Fitting a minibinder to Mobiluncus TsaB

An arginine stands amid the largely hydrophobic helical surface that forms this site on Mobiluncus TsaB, the dimerization subunit of the tRNA threonylcarbamoyltransferase complex. All structures and binding effects described here are computed, and none has been measured.

Target: MVLREKRIRIVSVSYLFIDTCAGAGVALVNPEDPSETLVKVNPDGKAQVEALSSLVADVVQEGGRPEKIVVSRGPAPFTGLRVGLVTARTLGFAWDVPVLGVDELLLQAQAAAGVLSGADCPSRARGETPRWIVSLMDARRHEVYAGLFRPNPAGGPVSQCGTDWVGSAGLLKDITQGWDRDFTGFADGGVFLVGNAATQITGQTVDVRFADLARAATSLVNGAEGDTEAPQKLALQSTEPQYLRRPDIQQKS

Starting binder, 93 residues: GLSKEVTEFAEEGLRKYAGMSDEEVQEKMDSFKDYDFSTQEGRTMFVLEQAILYMAQAIKFLKEAGLATEEHVDKARKEIVDEIKEIFDLLNE

Predicted complex (target, then binder):
Amino acid sequence: MVLREKRIRIVSVSYLFIDTCAGAGVALVNPEDPSETLVKVNPDGKAQVEALSSLVADVVQEGGRPEKIVVSRGPAPFTGLRVGLVTARTLGFAWDVPVLGVDELLLQAQAAAGVLSGADCPSRARGETPRWIVSLMDARRHEVYAGLFRPNPAGGPVSQCGTDWVGSAGLLKDITQGWDRDFTGFADGGVFLVGNAATQITGQTVDVRFADLARAATSLVNGAEGDTEAPQKLALQSTEPQYLRRPDIQQKS
Amino acid sequence: GLSKEVTEFAEEGLRKYAGMSDEEVQEKMDSFKDYDFSTQEGRTMFVLEQAILYMAQAIKFLKEAGLATEEHVDKARKEIVDEIKEIFDLLNE
């Protein structure tokens, strides 16, 4: 090894990922080595506002200040979502770094696609090739937020069929078939369910960890910087929250 | 019309809730069940006051953790006020 300069440029780049859609979690992700993801989560599902600031302080103290912030913009229950978003935006001011939003249903599906591609995935051990991923997140009041996605066979970002939706899980079958006419139903071996409401549908589920979400967020951001078409479909540029809760009026009519 | 009134409501709420102790915050959170959910006015007040409380506490804790200065918190308060106005408009469409 030859040392030619007294100052070595710091090359390590990290993204701070924040997701408060089902509790509170943060991660520092090294996009050049995602195996070095530092995760801090509040195990209590009733994450307190003060917990998020402590998790950020802890992860930054351990892993350094990020170059970029990625935050879930929902859809999610109102309280947790807004805490995550205001925290992310305020840190963006404080650190003078970009803040990018990511859709929660897309994030869950991308994380599931990553898990399903792993050699040690139990669902892959049965020989099933994933053809659809259904994201399902608790919307409270006996409803779910849902989206239908196709994995990319080349290993890139998943693609969404239709749009984000909120409603009763019992209605989802009819909605998803309208989004993709080739969708064969939830009992199909190529269909995988992800998210904290996935158990409301009988079918194959994929468990994703917070680190999987953080890596998926980084992958989506890196893809956007290299592909002008994929970022536009993934809505990675906005931190505006998704206020889907006007649907109470639409669902009652 | 109501834009000035909502602005003043949000600004006063942010100051009030930022000064609360942990016990006062818990008491306020426990009080949200007592709002009148049978009227739109009650549902609106529930949503706005909850949003203000939680966001005020979030930026307070960022400052206490040394992650943000008072200048950063002041900027965040202005963005929160704008967001509360957007929530009010959404609820009243």

The binder meets the target mainly through its third and fourth helices. Each mutant is compared with the template, the best design up to that point.

1. What does Phe61Tyr + Ile87Lys do? Prediction: the mutant scores below the template. Tyr61, in helix 3, keeps the phenylalanine's contacts with the target's Val49 and Glu50. In helix 4, Ile87 rests on target Phe78 and Arg82, whereas Lys87 leaves both for Glu240. Losing that hydrophobic packing may be the cost, though the two changes are not separated.

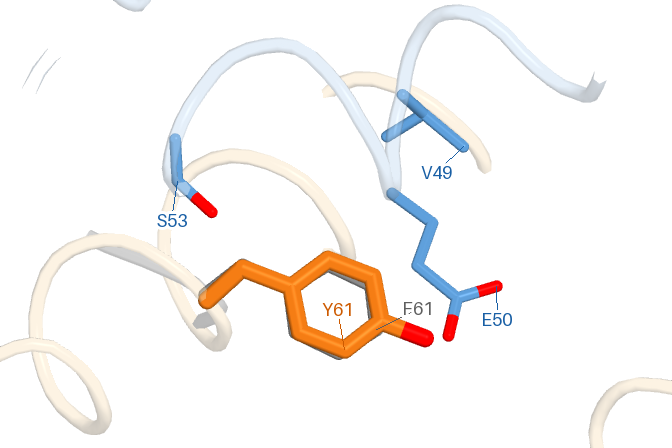
Phe61Tyr near target Val49, Glu50 and Ser53, with the old side chain gray, the new one orange and target residues blue. Dashes in these pictures mark polar contacts in a single prediction; the description keeps to bonds found in a majority of the models.

2. How does Ala51Val + Glu83Thr fare? Prediction: it comes out far behind. Thr83, in helix 4, still touches and hydrogen-bonds to the target's Arg82, but cannot replace the glutamate's salt bridge. In helix 3, Val51 contacts Arg82 where alanine met Phe78, and binder Tyr54 loses target Val83. A new salt bridge from binder Glu79 to target Arg89 apparently does not compensate.

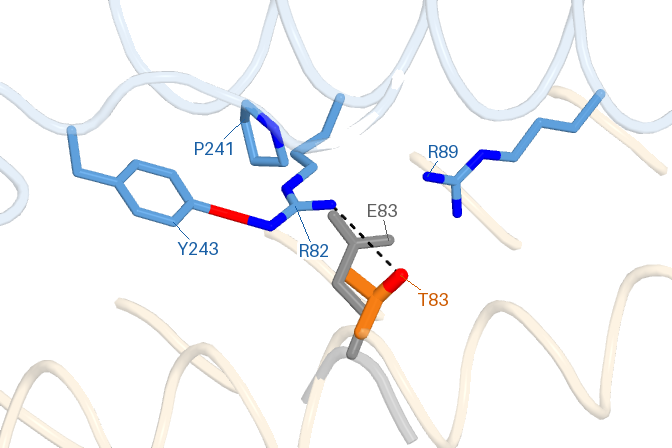
Glu83Thr with target Arg82, Arg89, Pro241 and Tyr243.

3. What about Glu79Arg + Glu83Arg in helix 4? Prediction: this is expected to be a much weaker binder. The model cannot place it reliably, so its contacts are unknown. In the template, Glu79 lies against target Phe93 and Glu83 pairs with Arg82. Two new positive charges near the target's Arg82 and Arg89 plausibly cause repulsion.

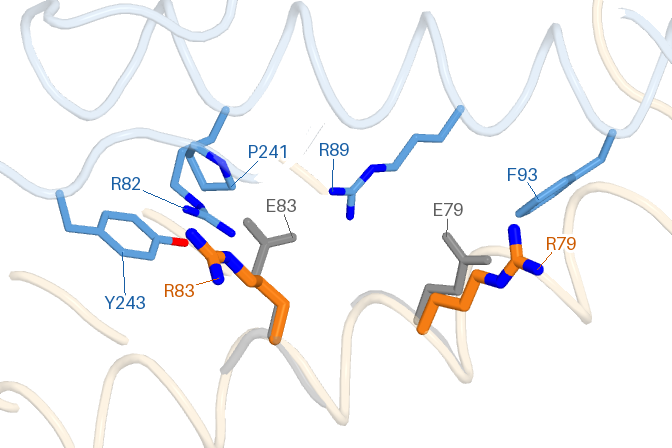
Glu79Arg + Glu83Arg laid onto the template's pose, with target Arg82, Arg89, Phe93, Pro241 and Tyr243.

4. What follows from Glu79Asp + Ile87Val? Prediction: the pair is tolerated, with no real gain, and the template stays. Each side chain loses one carbon but keeps its character. Asp79 only grazes target Phe93, while Val87 gives up Arg82 and holds on to Phe78. That retained hydrophobic contact may be the one that matters.

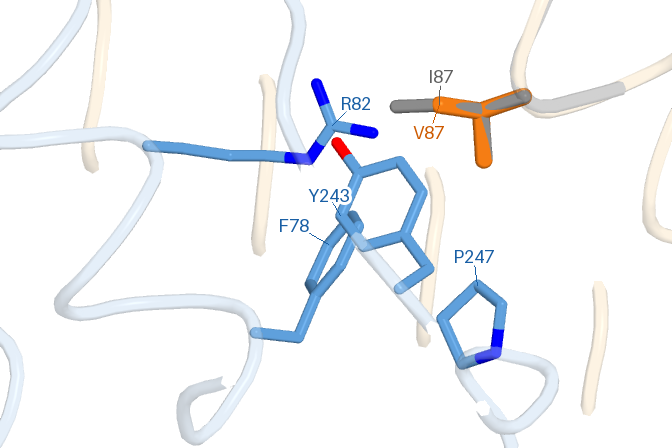
Ile87Val with target Phe78, Arg82, Tyr243 and Pro247.

5. Does His72Asn in helix 4 make a difference? Prediction: it scores level with the template and is not kept. Asparagine sits against the target's Phe93 and Ala94 as histidine does, suggesting that a ring is unnecessary here. Binder Leu67 loses touch with target Leu91 at no evident cost.

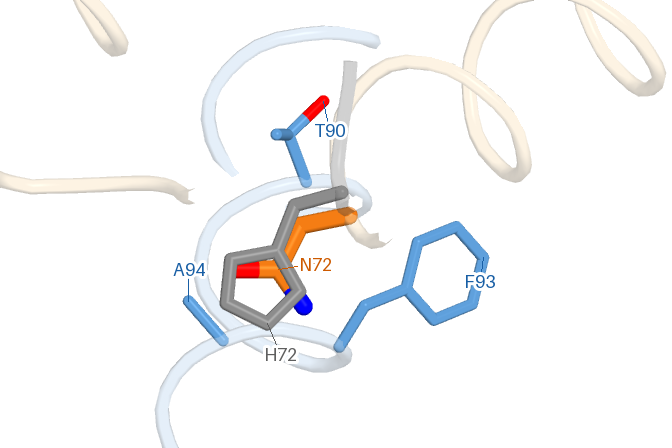
His72Asn with target Thr90, Phe93 and Ala94.

6. And Glu93Tyr, at the binder's C-terminus? Prediction: the change is damaging. The glutamate just brushes target Arg246, and tyrosine finds no stable partner. A lost long-range attraction is possible, but such sparse contacts do not really explain the result.

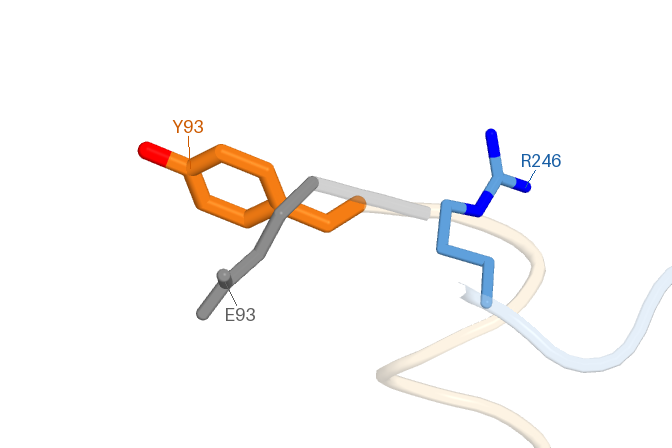
Glu93Tyr with target Arg246.

7. Where does Ala76Gly + Glu79Asp land? Prediction: behind the template. Ala76, in helix 4, sets its methyl group on target Thr90, while glycine scarcely reaches Thr90 or Val86. Asp79 trades target Phe93 for a faint contact with Arg89. Binder Ala51 also loses target Phe78, although Leu90 gains a backbone hydrogen bond to target Arg246. Since Glu79Asp is tolerated in mutant 4, suspicion falls on glycine, which packs poorly and tends to loosen helices.

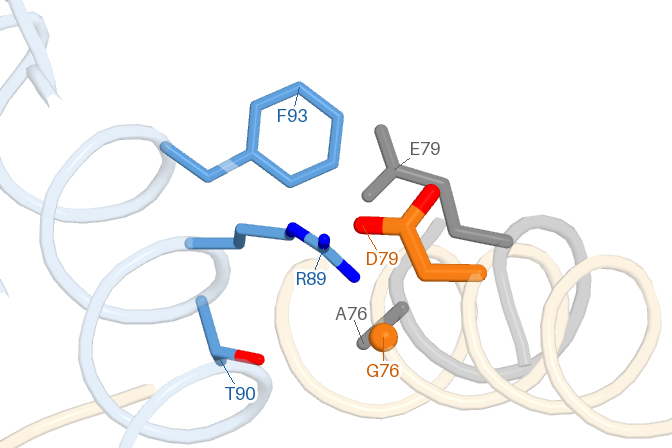
Ala76Gly + Glu79Asp with target Arg89, Thr90 and Phe93.

8. What happens with Phe61Gly? Prediction: it scores above the template and takes its place. The phenylalanine's contacts with target Val49 and Glu50 vanish, leaving glycine in marginal contact with Ser53. Lost contacts alone do not explain a gain. Perhaps a bulky ring beside the charged Glu50 hinders the seating of helix 3.

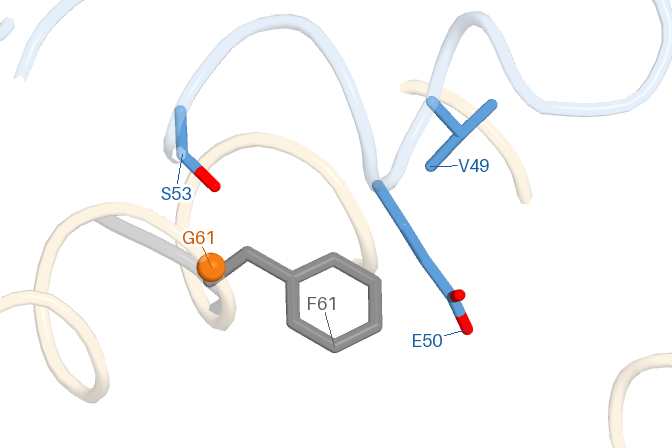
Phe61Gly with target Val49, Glu50 and Ser53.

9. How does the new template respond to Ala51Gly? Prediction: the mutant is expected to bind about as well, and is not adopted. Ala51 makes only glancing contact with target Phe78 in this template, and glycine makes no lasting contact. The methyl group seems to contribute little.

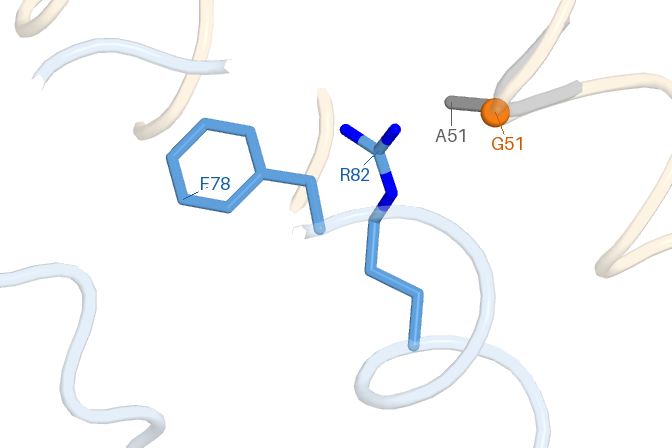
Ala51Gly with target Phe78 and Arg82.

10. What is the effect of Lys75Arg + Ala76Asp? Prediction: it is severely damaging, and no dependable complex emerges. In the template, these helix 4 neighbors lie on target Phe93 and Thr90, respectively. Arginine preserves the lysine's charge, so forcing a carboxylate into alanine's close contact is the likelier problem, though neither change is tested alone.

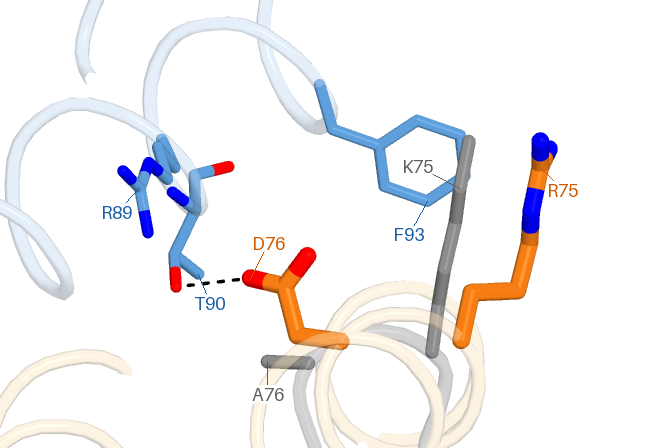
Lys75Arg + Ala76Asp with target Arg89, Thr90 and Phe93.

11. What does Ala76Leu do by itself? Prediction: the mutant scores far below the template. Leucine keeps target Thr90 and adds Phe93, and binder Leu90 gains a backbone hydrogen bond to target Arg246. Extra contacts need not mean a better fit. Together with the glycine and aspartate mutants, this suggests a space suited to a methyl group.

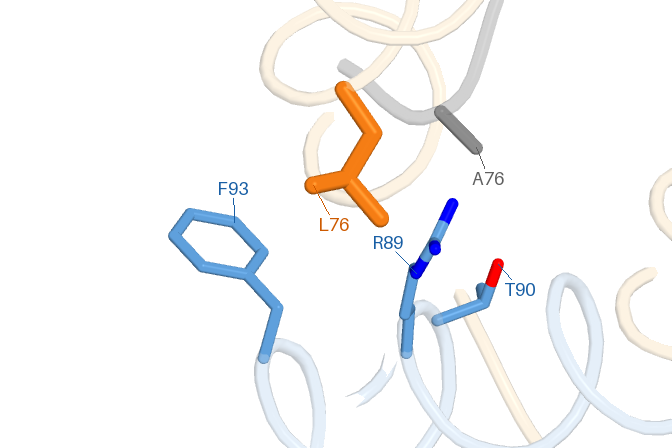
Ala76Leu with target Arg89, Thr90 and Phe93.

12. How does Gln40Asp + Met55Gln in helix 3 compare? Prediction: it comes out ahead and becomes the template. Neither residue at position 40 contacts the target consistently. Gln55 lies against target Arg82 and Val86 just as methionine does. A polar amide may suit the arginine's surroundings, but the unchanged contacts cannot tell us which change helps.

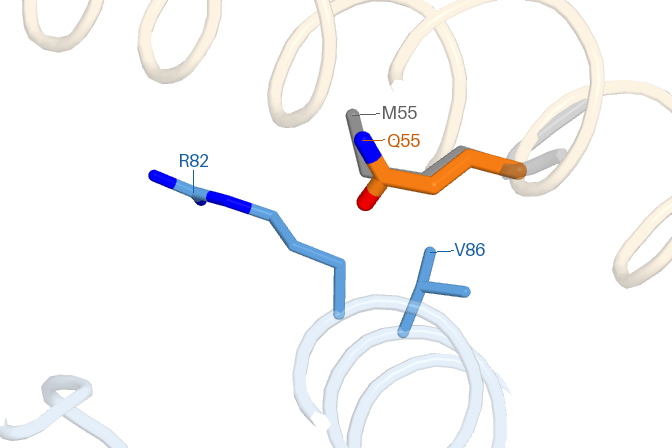
Met55Gln with target Arg82 and Val86.

13. What comes of Gln55Met + His72Gln? Prediction: a weaker binder is expected, so the template stands. Restored Met55 touches the same target Arg82 and Val86, while Gln72 keeps Ala94 but loses Phe93. Binder Ile59 also loses target Val86, and Gln50 gains packing against target Thr79. The result fits a preference for glutamine at 55, but the lost Phe93 contact could equally account for it.

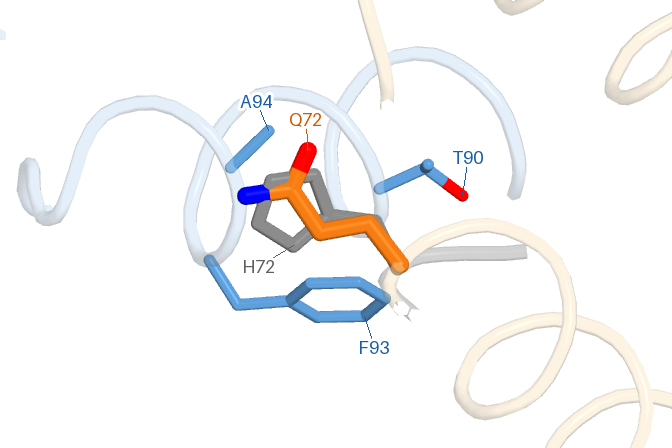
His72Gln with target Thr90, Phe93 and Ala94.

14. What does Ala65Val in helix 3 bring? Prediction: it is tolerated but offers no advantage, and is not retained. Valine turns light touches on target Ser53 and Ala57 into firmer packing. There appears to be room here, but little reward for filling it.

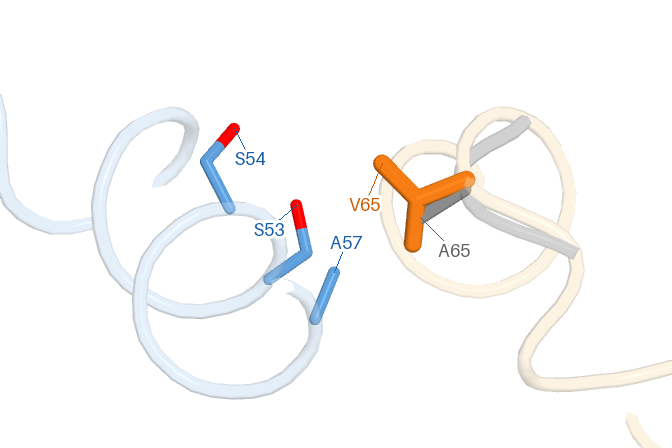
Ala65Val with target Ser53, Ser54 and Ala57.

The best design is mutant 12, carrying Gln40Asp + Met55Gln + Phe61Gly. It scores far above the starting binder, and its interface is modelled with confidence.

Final binder: GLSKEVTEFAEEGLRKYAGMSDEEVQEKMDSFKDYDFSTDEGRTMFVLEQAILYQAQAIKGLKEAGLATEEHVDKARKEIVDEIKEIFDLLNE

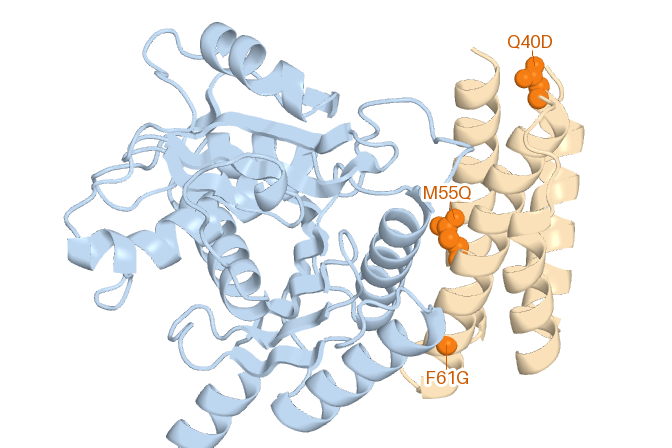
The final complex, with the target pale blue, the binder pale orange and side chains that differ from the start as orange spheres.

What does this target want? The predictions favor hydrophobic side chains along its helices: binder Leu62 and Leu67 around target Leu91, Ile59 and Ile80 on Val86, and Val47 and Ile87 on Phe78. Binder Tyr54 covers target Val49 and Thr79, Gln50 hydrogen-bonds to Thr79, and Phe37, Arg43 and Phe46 gather around the target's loop residue Ile249. Of these binder positions, only 87 is varied, and valine appears acceptable there.

The predictions also favor glutamate at binder position 83 to pair with target Arg82, alanine at 76 against Thr90, and histidine or asparagine at 72 to reach Phe93. Glycine is preferred to phenylalanine at 61, and glutamine may be preferable at 55. They argue against bulk at 76 and tyrosine at the binder's C-terminus. On the evidence of paired changes, they also discourage glycine or aspartate at 76, lysine at 87, and arginines at 79 and 83 facing the target's own.